# Editing a minibinder against a Heyndrickxia DNA alkylation repair protein

Target, the DNA alkylation repair protein (possibly one domain of it): MLPVKIIEELIKESANNDEAIQMERYMKNHFKFFGARAPVVKGIFKKLITDYTIHPDELKEIVTHLWKKDEREYQTIAILFLNRYQKWLKEEDIGLIEYCITNKSWWDSVDSIAPNAFGYYLKAYPQHKPEIIEKWLSSNNLWLQRSILLYQLKYKKDTDVSILFDSILRLKDSKEFFSRRQLDGHYGSIQKQIHKKL

Starting binder, 79 residues: MSRSREDRIEILLEEILKLLRAIKDGASPEELETMYERIKSEFEEERRIDPDNPEEFEEFELLLEIAEKVIEDLAEEED

Backbone model:
């Protein structure tokens, strides 16, 4: 079993306070960072999978444990595990995928999971696709809705453009999607209008 | 103002839907690229008009990236 303490040690060894401040600002202070940029985090991931044997039954535990940590680099590594070992995803692991998309959600995590692990899942278990698409599009969760737009991004010729069209049309017509986007823009527009007048 | 940012974004969404319809109807990659470039140009103009809040365009930018990828995949298939 991969010791989570080793993951923590490797990330902390790569800490850089000046980088952490910049990365936190870039993410609108939604997340703490140690300051390890993407090439460093990918290097840590490569070292982990080289030095340790990971079994399929450990994937959910590793991803879940890392997802609960405060610093964003932990979720970045969790996504690398989820995507690298997506062939190990079981039918019931839609719950793990949904957990990661709906918790600590931001564009960096969702856009990495949706076209990779989630896209793979829907190809592997196509019998669940209609139910999942319906559930996620009808949800009040923007990140689940965003994931339905993204899951086919790497499908190439297997892309079902009709699903993409219908999904966009539905989200465009949804008061929740339009209202959420309008509310976010409305809130930002009010603050922007006040600023411009000053 | 005669048209809000929300109205302008909705117009661009209608253009994306027209592009996807053209894909479904079998339009050529050349026709699709022309439609895409026009939508991209209109979107870039909207960003230029309001440069202070670039995050407000993120979801449309995502749709534009998805459309581009679909068109590229179609062009590769024909080759």

The target site is a hydrophobic helical surface that includes Leu149, Leu150, Val161, Phe165 and Ile168, bordered by basic residues and a loop bearing Phe177 and Phe178. The binder meets it with helices 1 and 3. All structures and outcomes here are computational predictions, not measurements.

Each round edits the parent sequence, the best design so far. Edited positions belong to the binder, and residues numbered above 100 belong to the target.

## Round 1: p.Lys24Gln/p.Leu62Asp

In helix 1, Lys24 rests against Val161 and Ser162; in helix 3, Leu62 lies against Arg146 and Leu150. When these edits enter the parent sequence, predicted binding declines sharply. No reliable pose emerges. Putting a carboxylate against Leu150 is a plausible cost, though the two edits cannot be separated.

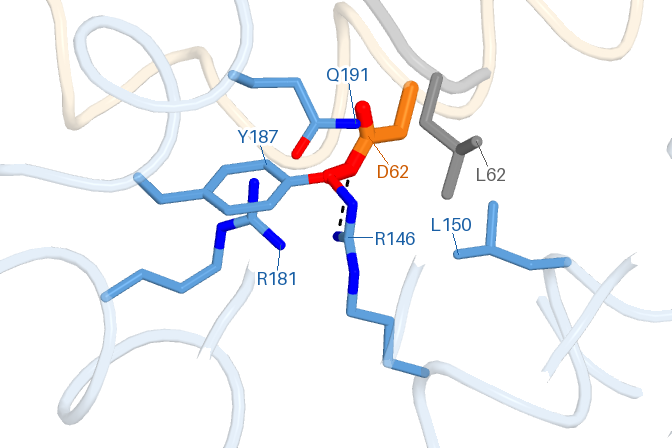
Close-up of p.Leu62Asp near target Arg146 and Leu150, with the old side chain gray, the new one orange and target residues blue. The close-ups each come from a single predicted structure, whose polar contacts are dashed; the discussion ignores those that don't recur across predictions.

## Round 2: p.Leu17Val/p.Glu59Ile

Leu17 (helix 1) contacts Phe165, Ile168 and Leu169, while Glu59 (helix 3) touches Phe177 and forms a salt bridge with Arg181. The takeaway is that modelled binding deteriorates greatly. The binder shifts, Val17 misses Ile168, and Ile59 meets Phe177 and Phe178 but cannot pair with arginine. Both the shorter side chain and the lost charge may contribute.

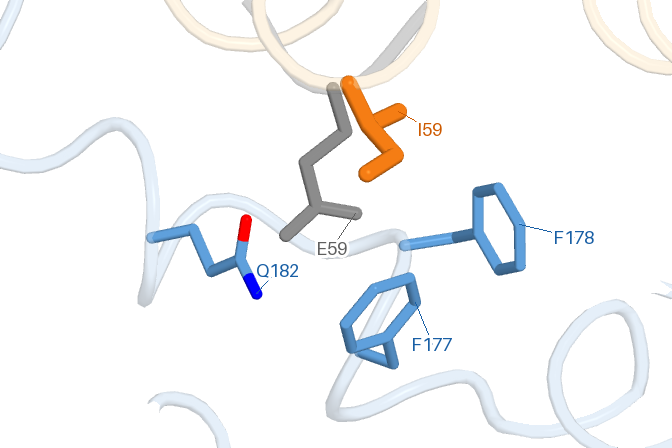
p.Glu59Ile near target Phe177 and Phe178, with the old binder laid onto the new pose.

## Round 3: p.Glu58Tyr/p.Val70Leu

Both positions are in helix 3, where Glu58 has no lasting target contact and Val70 only grazes Thr159, Val161 and Leu164. Computed for this pair: tighter binding. Tyr58 reaches Gln191, Leu70 settles against Thr159, and binder Leu62 gains Leu149. The larger side chains probably fill spare room at the edge of the interface. Both edits carry forward.

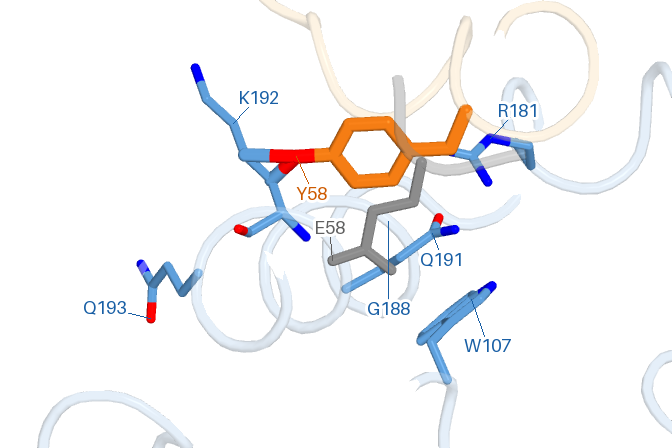
p.Glu58Tyr with target Trp107, Arg181 and Gln191.

## Round 4: p.Leu17Pro/p.Leu63Phe

Leu17 sits against Phe165 and Ile168, and Leu63 (helix 3) against Ile168 and Phe178. After these edits, the binder is predicted to hold on far more loosely than the parent sequence. In a shifted pose, Pro17 touches only Lys172 and Phe63 keeps only Ile168. Proline likely distorts helix 1, and phenylalanine may fit poorly where leucine sat.

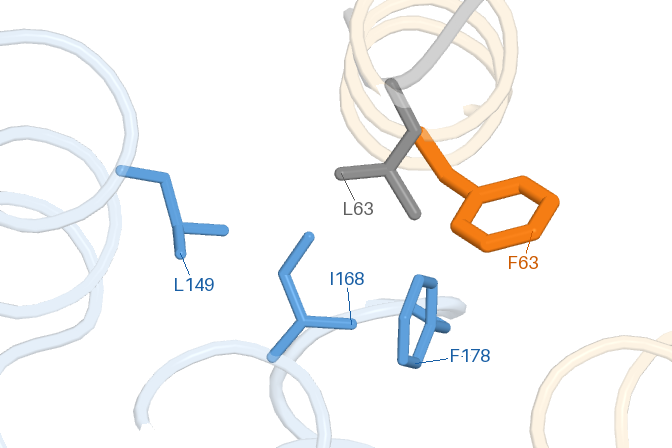
p.Leu63Phe with target Leu149, Ile168 and Phe178.

## Round 5: p.Glu10Gln/p.Lys24Leu

In helix 1, Glu10 forms a salt bridge with Lys172, while Lys24 touches Val161 and hydrogen-bonds to Ser162. With these edits introduced, predicted binding improves. The pose shifts, and Gln10 hydrogen-bonds to Lys172, including its backbone, while Leu24 retains only Val161. An amide can donate as well as accept hydrogen bonds, and leucine suits a valine neighbor, so either edit could be responsible. Both join the parent sequence.

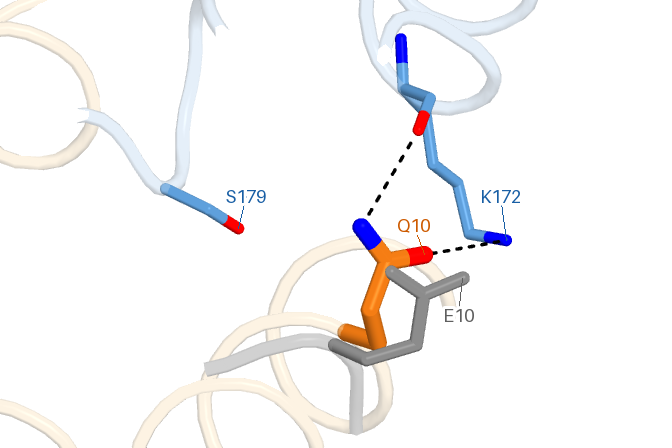
p.Glu10Gln with target Lys172 and Ser179.

## Round 6: p.Ile9Gln/p.Leu62Glu

Ile9 (helix 1) just brushes Phe178, whereas Leu62 nestles against Arg146, Leu149 and Leu150. The modelled result is much weaker binding, with no dependable pose. As in round 1, the likely problem is an acid facing leucines, even with an arginine nearby.

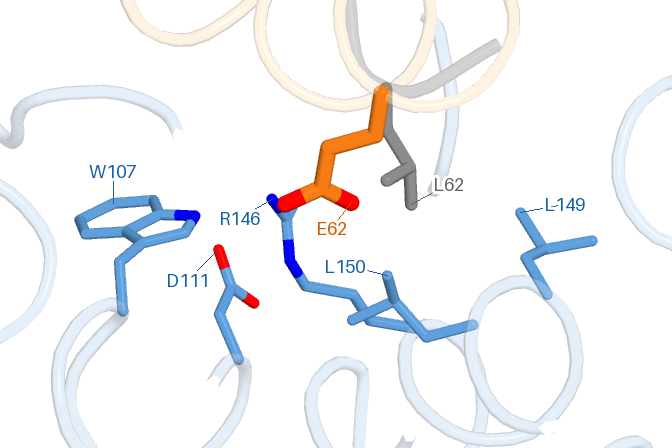
p.Leu62Glu near target Arg146, Leu149 and Leu150, laid onto the earlier design's pose.

## Round 7: p.Ile9Gln/p.Lys69Asp

Ile9 skims Phe178, and Lys69 (helix 3) lies against Leu153, close to the like charge of Lys156. Computed for these edits: weaker binding. Gln9 still skims Phe178, but Asp69 hardly reaches Leu153, and binder Leu62 loses Leu149. The packing of lysine's long hydrocarbon stem may be worth more than relief from charge repulsion.

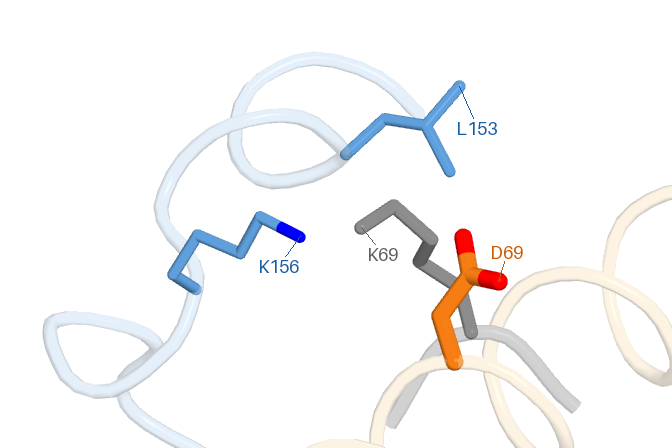
p.Lys69Asp with target Leu153 and Lys156.

## Round 8: p.Leu13Phe/p.Leu17Gly

Leu13 (helix 1) contacts Lys172 and Phe178, and Leu17 covers Phe165, Ile168 and Leu169. After this pair, the expected hold on the target is far looser, and the binder cannot be placed reliably. Glycine removes the side chain and favors helices poorly. All three replacements of Leu17 accompany large losses, suggesting that this patch needs leucine's reach.

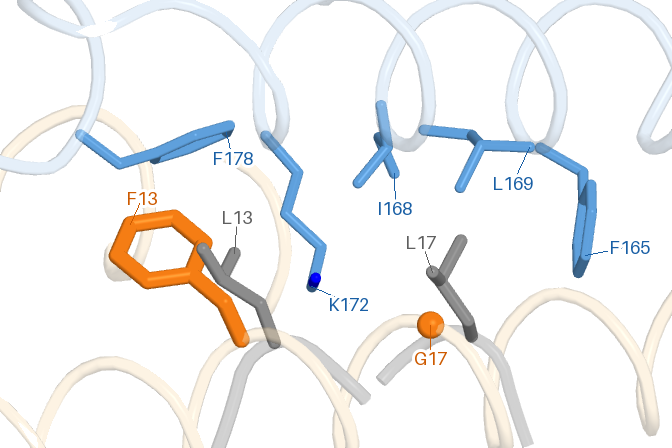
p.Leu13Phe/p.Leu17Gly near target Phe165, Ile168, Lys172 and Phe178, laid onto the earlier design's pose.

## Round 9: p.Leu13Phe/p.Glu55Pro

Leu13 meets Lys172 and Phe178, while Glu55 (helix 3) rests on Trp107. When these edits are introduced, predicted binding declines. Phe13 keeps both partners, but the binder shifts, Pro55 lands by Arg180, Leu183 and Tyr187, and binder Leu63 loses Phe178. Proline may disturb helix 3, or the new ring may crowd the target loop.

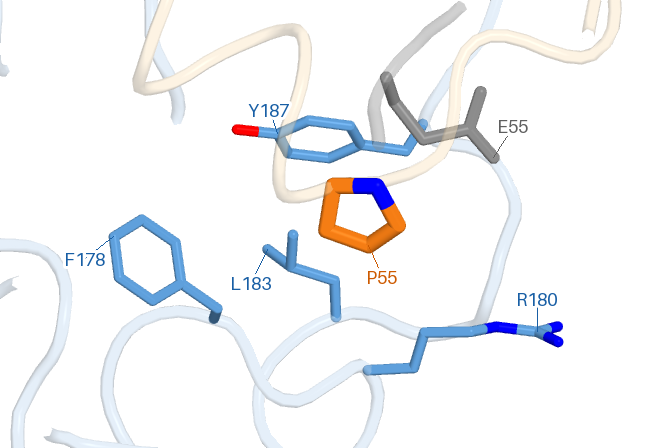
p.Glu55Pro near target Arg180, Leu183 and Tyr187, with the old binder laid onto the new pose.

## Round 10: p.Leu20Ile/p.Leu62Gly

Leu20 (helix 1) spans Val161, Leu164 and Phe165, and Leu62 spans Arg146, Leu149 and Leu150. The takeaway is a steep drop in modelled binding. The pose moves, Ile20 retains only Phe165, and Gly62 scarcely touches Arg146. Since glycine adds no charge, lost hydrophobic packing is the simplest explanation shared by the Leu62 variants, though Ile20 may also contribute.

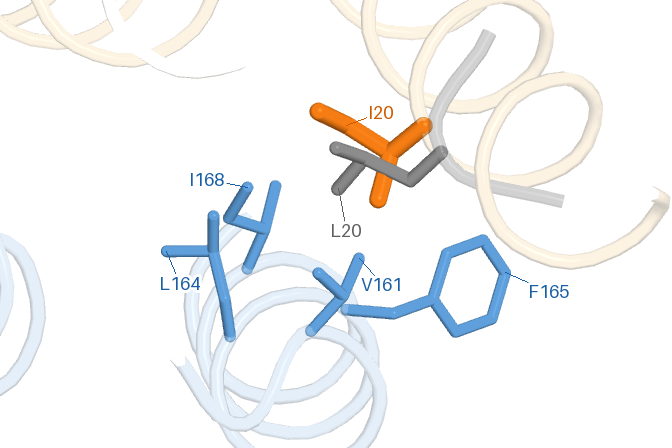
p.Leu20Ile with target Val161, Leu164 and Phe165.

## Round 11: p.Leu13Phe/p.Arg47Gln

Leu13 lies against Lys172 and Phe178; Arg47, in helix 2, makes no persistent target contact. Computed here: weaker binding. Gln47 stays clear of the target and Phe13 keeps its partners, but binder Gln10 loses a hydrogen bond to Lys172 and Leu63 again loses Phe178. The recurrence suggests that a ring at position 13 displaces neighboring contacts.

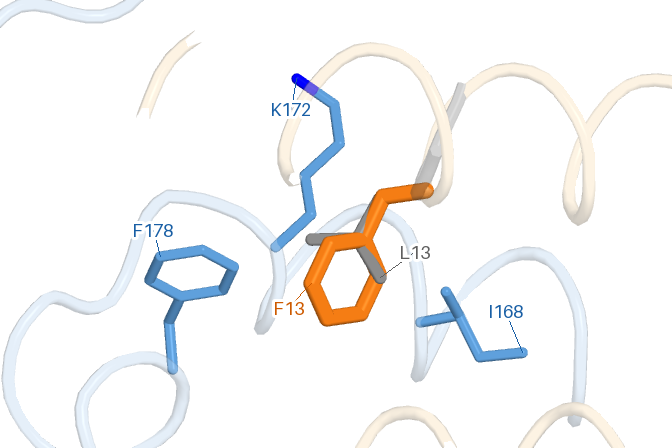
p.Leu13Phe with target Ile168, Lys172 and Phe178.

## Round 12: p.Glu65Ser/p.Ile66Ser

In helix 3, Glu65 has no stable target partner, while Ile66 contacts Leu149. After these edits, the predicted grip is much looser than that of the parent sequence. Ser65 finds no partner, Ser66 only grazes Leu149 and Leu153, and binder Gln10 and Glu14 lose contacts with Lys172. A small polar residue probably leaves this hydrophobic spot underfilled, and two serines may weaken the helix.

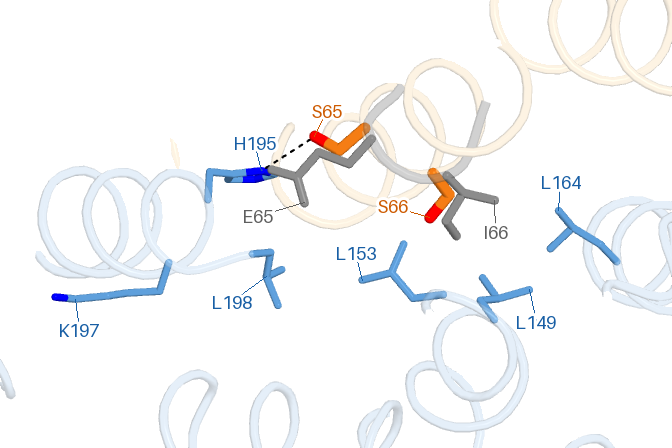
p.Glu65Ser/p.Ile66Ser with target Leu149, Leu153 and Leu164.

## Round 13: p.Leu63Trp/p.Glu65Tyr

Leu63 touches Ile168 and Phe178, while Glu65 engages nothing consistently. With both edits in place, modelled binding declines sharply and no credible pose is found. Together with round 4, this suggests that position 63 has little room for an aromatic ring, although neither round isolates that change.

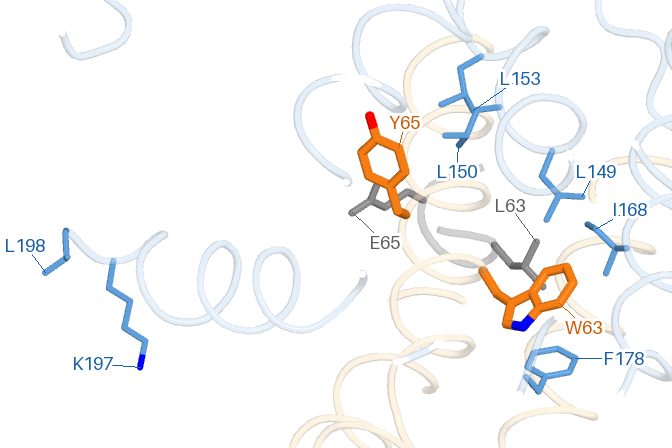
p.Leu63Trp/p.Glu65Tyr with target Leu149, Ile168 and Phe178.

## Round 14: p.Glu56Gln/p.Leu62Glu

Glu56 (helix 3) forms a salt bridge with Arg181, and Leu62 contacts Arg146, Leu149 and Leu150. The takeaway is that expected binding deteriorates severely, leaving the pose uncertain. Glu62 gives the same result beside a different edit in round 6, which points to the lost leucine and leaves the salt bridge's value unresolved.

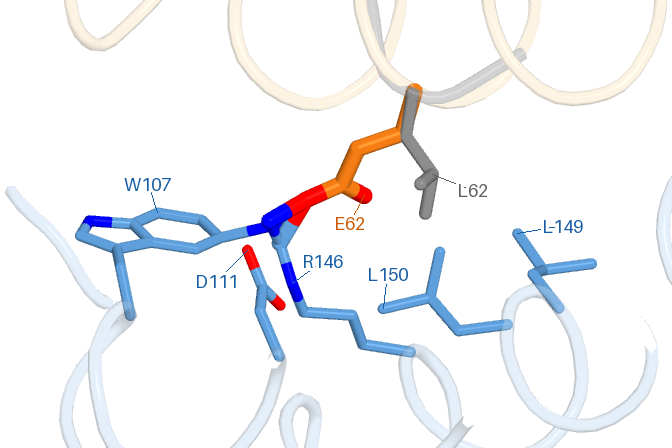
p.Leu62Glu with target Arg146, Leu149 and Leu150.

## Round 15: p.Glu6Asp/p.Arg47Lys

Glu6 (helix 1) touches Ser179, while Arg47 has no regular target contact. Computed for this pair: essentially unaltered binding. Asp6 brushes Ser179 and Arg180, and Lys47 stays off the target. Elsewhere, Arg180 gains a salt bridge with binder Asp50 but also a like-charged neighbor, binder Arg5. These peripheral, charge-preserving edits seem tolerated, and the parent sequence stands.

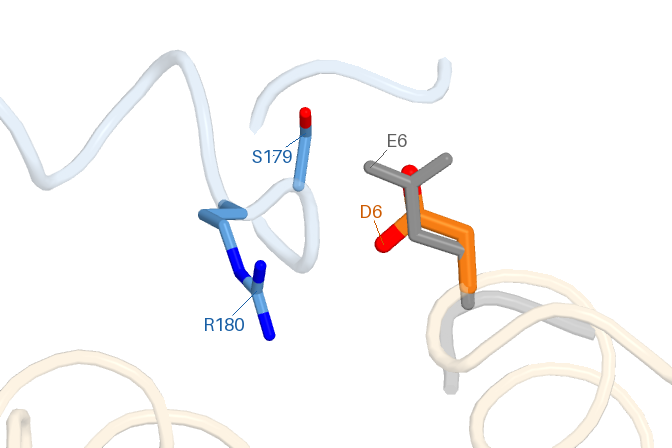
p.Glu6Asp with target Ser179 and Arg180.

## The best design

The best design comes from round 5 and carries p.Glu10Gln/p.Lys24Leu/p.Glu58Tyr/p.Val70Leu. Its predicted binding is far better than that of the starting binder, and its interface is modelled with confidence. In this pose, Tyr58 rests on Trp107.

Its sequence: MSRSREDRIQILLEEILKLLRAILDGASPEELETMYERIKSEFEEERRIDPDNPEEFYEFELLLEIAEKLIEDLAEEED

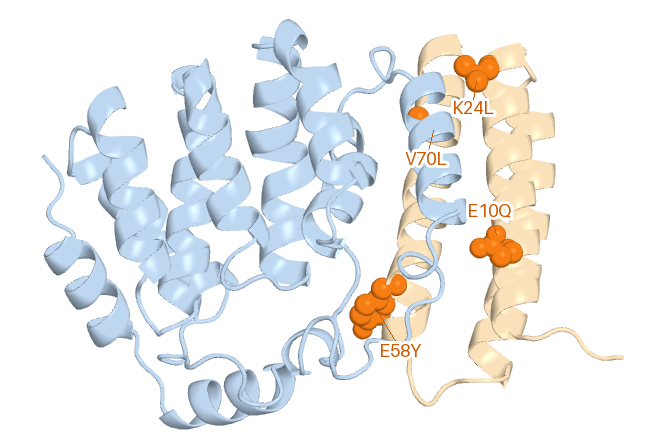
The whole final complex, with the target pale blue, the binder pale orange and side chains that differ from the start as orange spheres.

## What this target wants

The predictions favor an aliphatic core on two binder helices. In helix 1, Leu13, Leu17 and Leu20 cover the surface from Phe178 to Val161. In helix 3, Leu62, Leu63 and Ile66 meet Leu149, Leu150, Ile168 and Phe178. The evidence is strongest for keeping leucine at 17 and 62.

At the edges, they favor Tyr58 with Leu70, and a hydrogen-bonding Gln10 with a hydrophobic Leu24, each supported only as a pair. A long side chain at 69 appears to suit Leu153. Binder acids at 14, 56, 59, 73 and 76 complement the target's basic border, though their individual worth is untested.

The models argue against charged or small residues in the core, aromatic rings at 13 and 63, and proline or glycine in the contacting helices.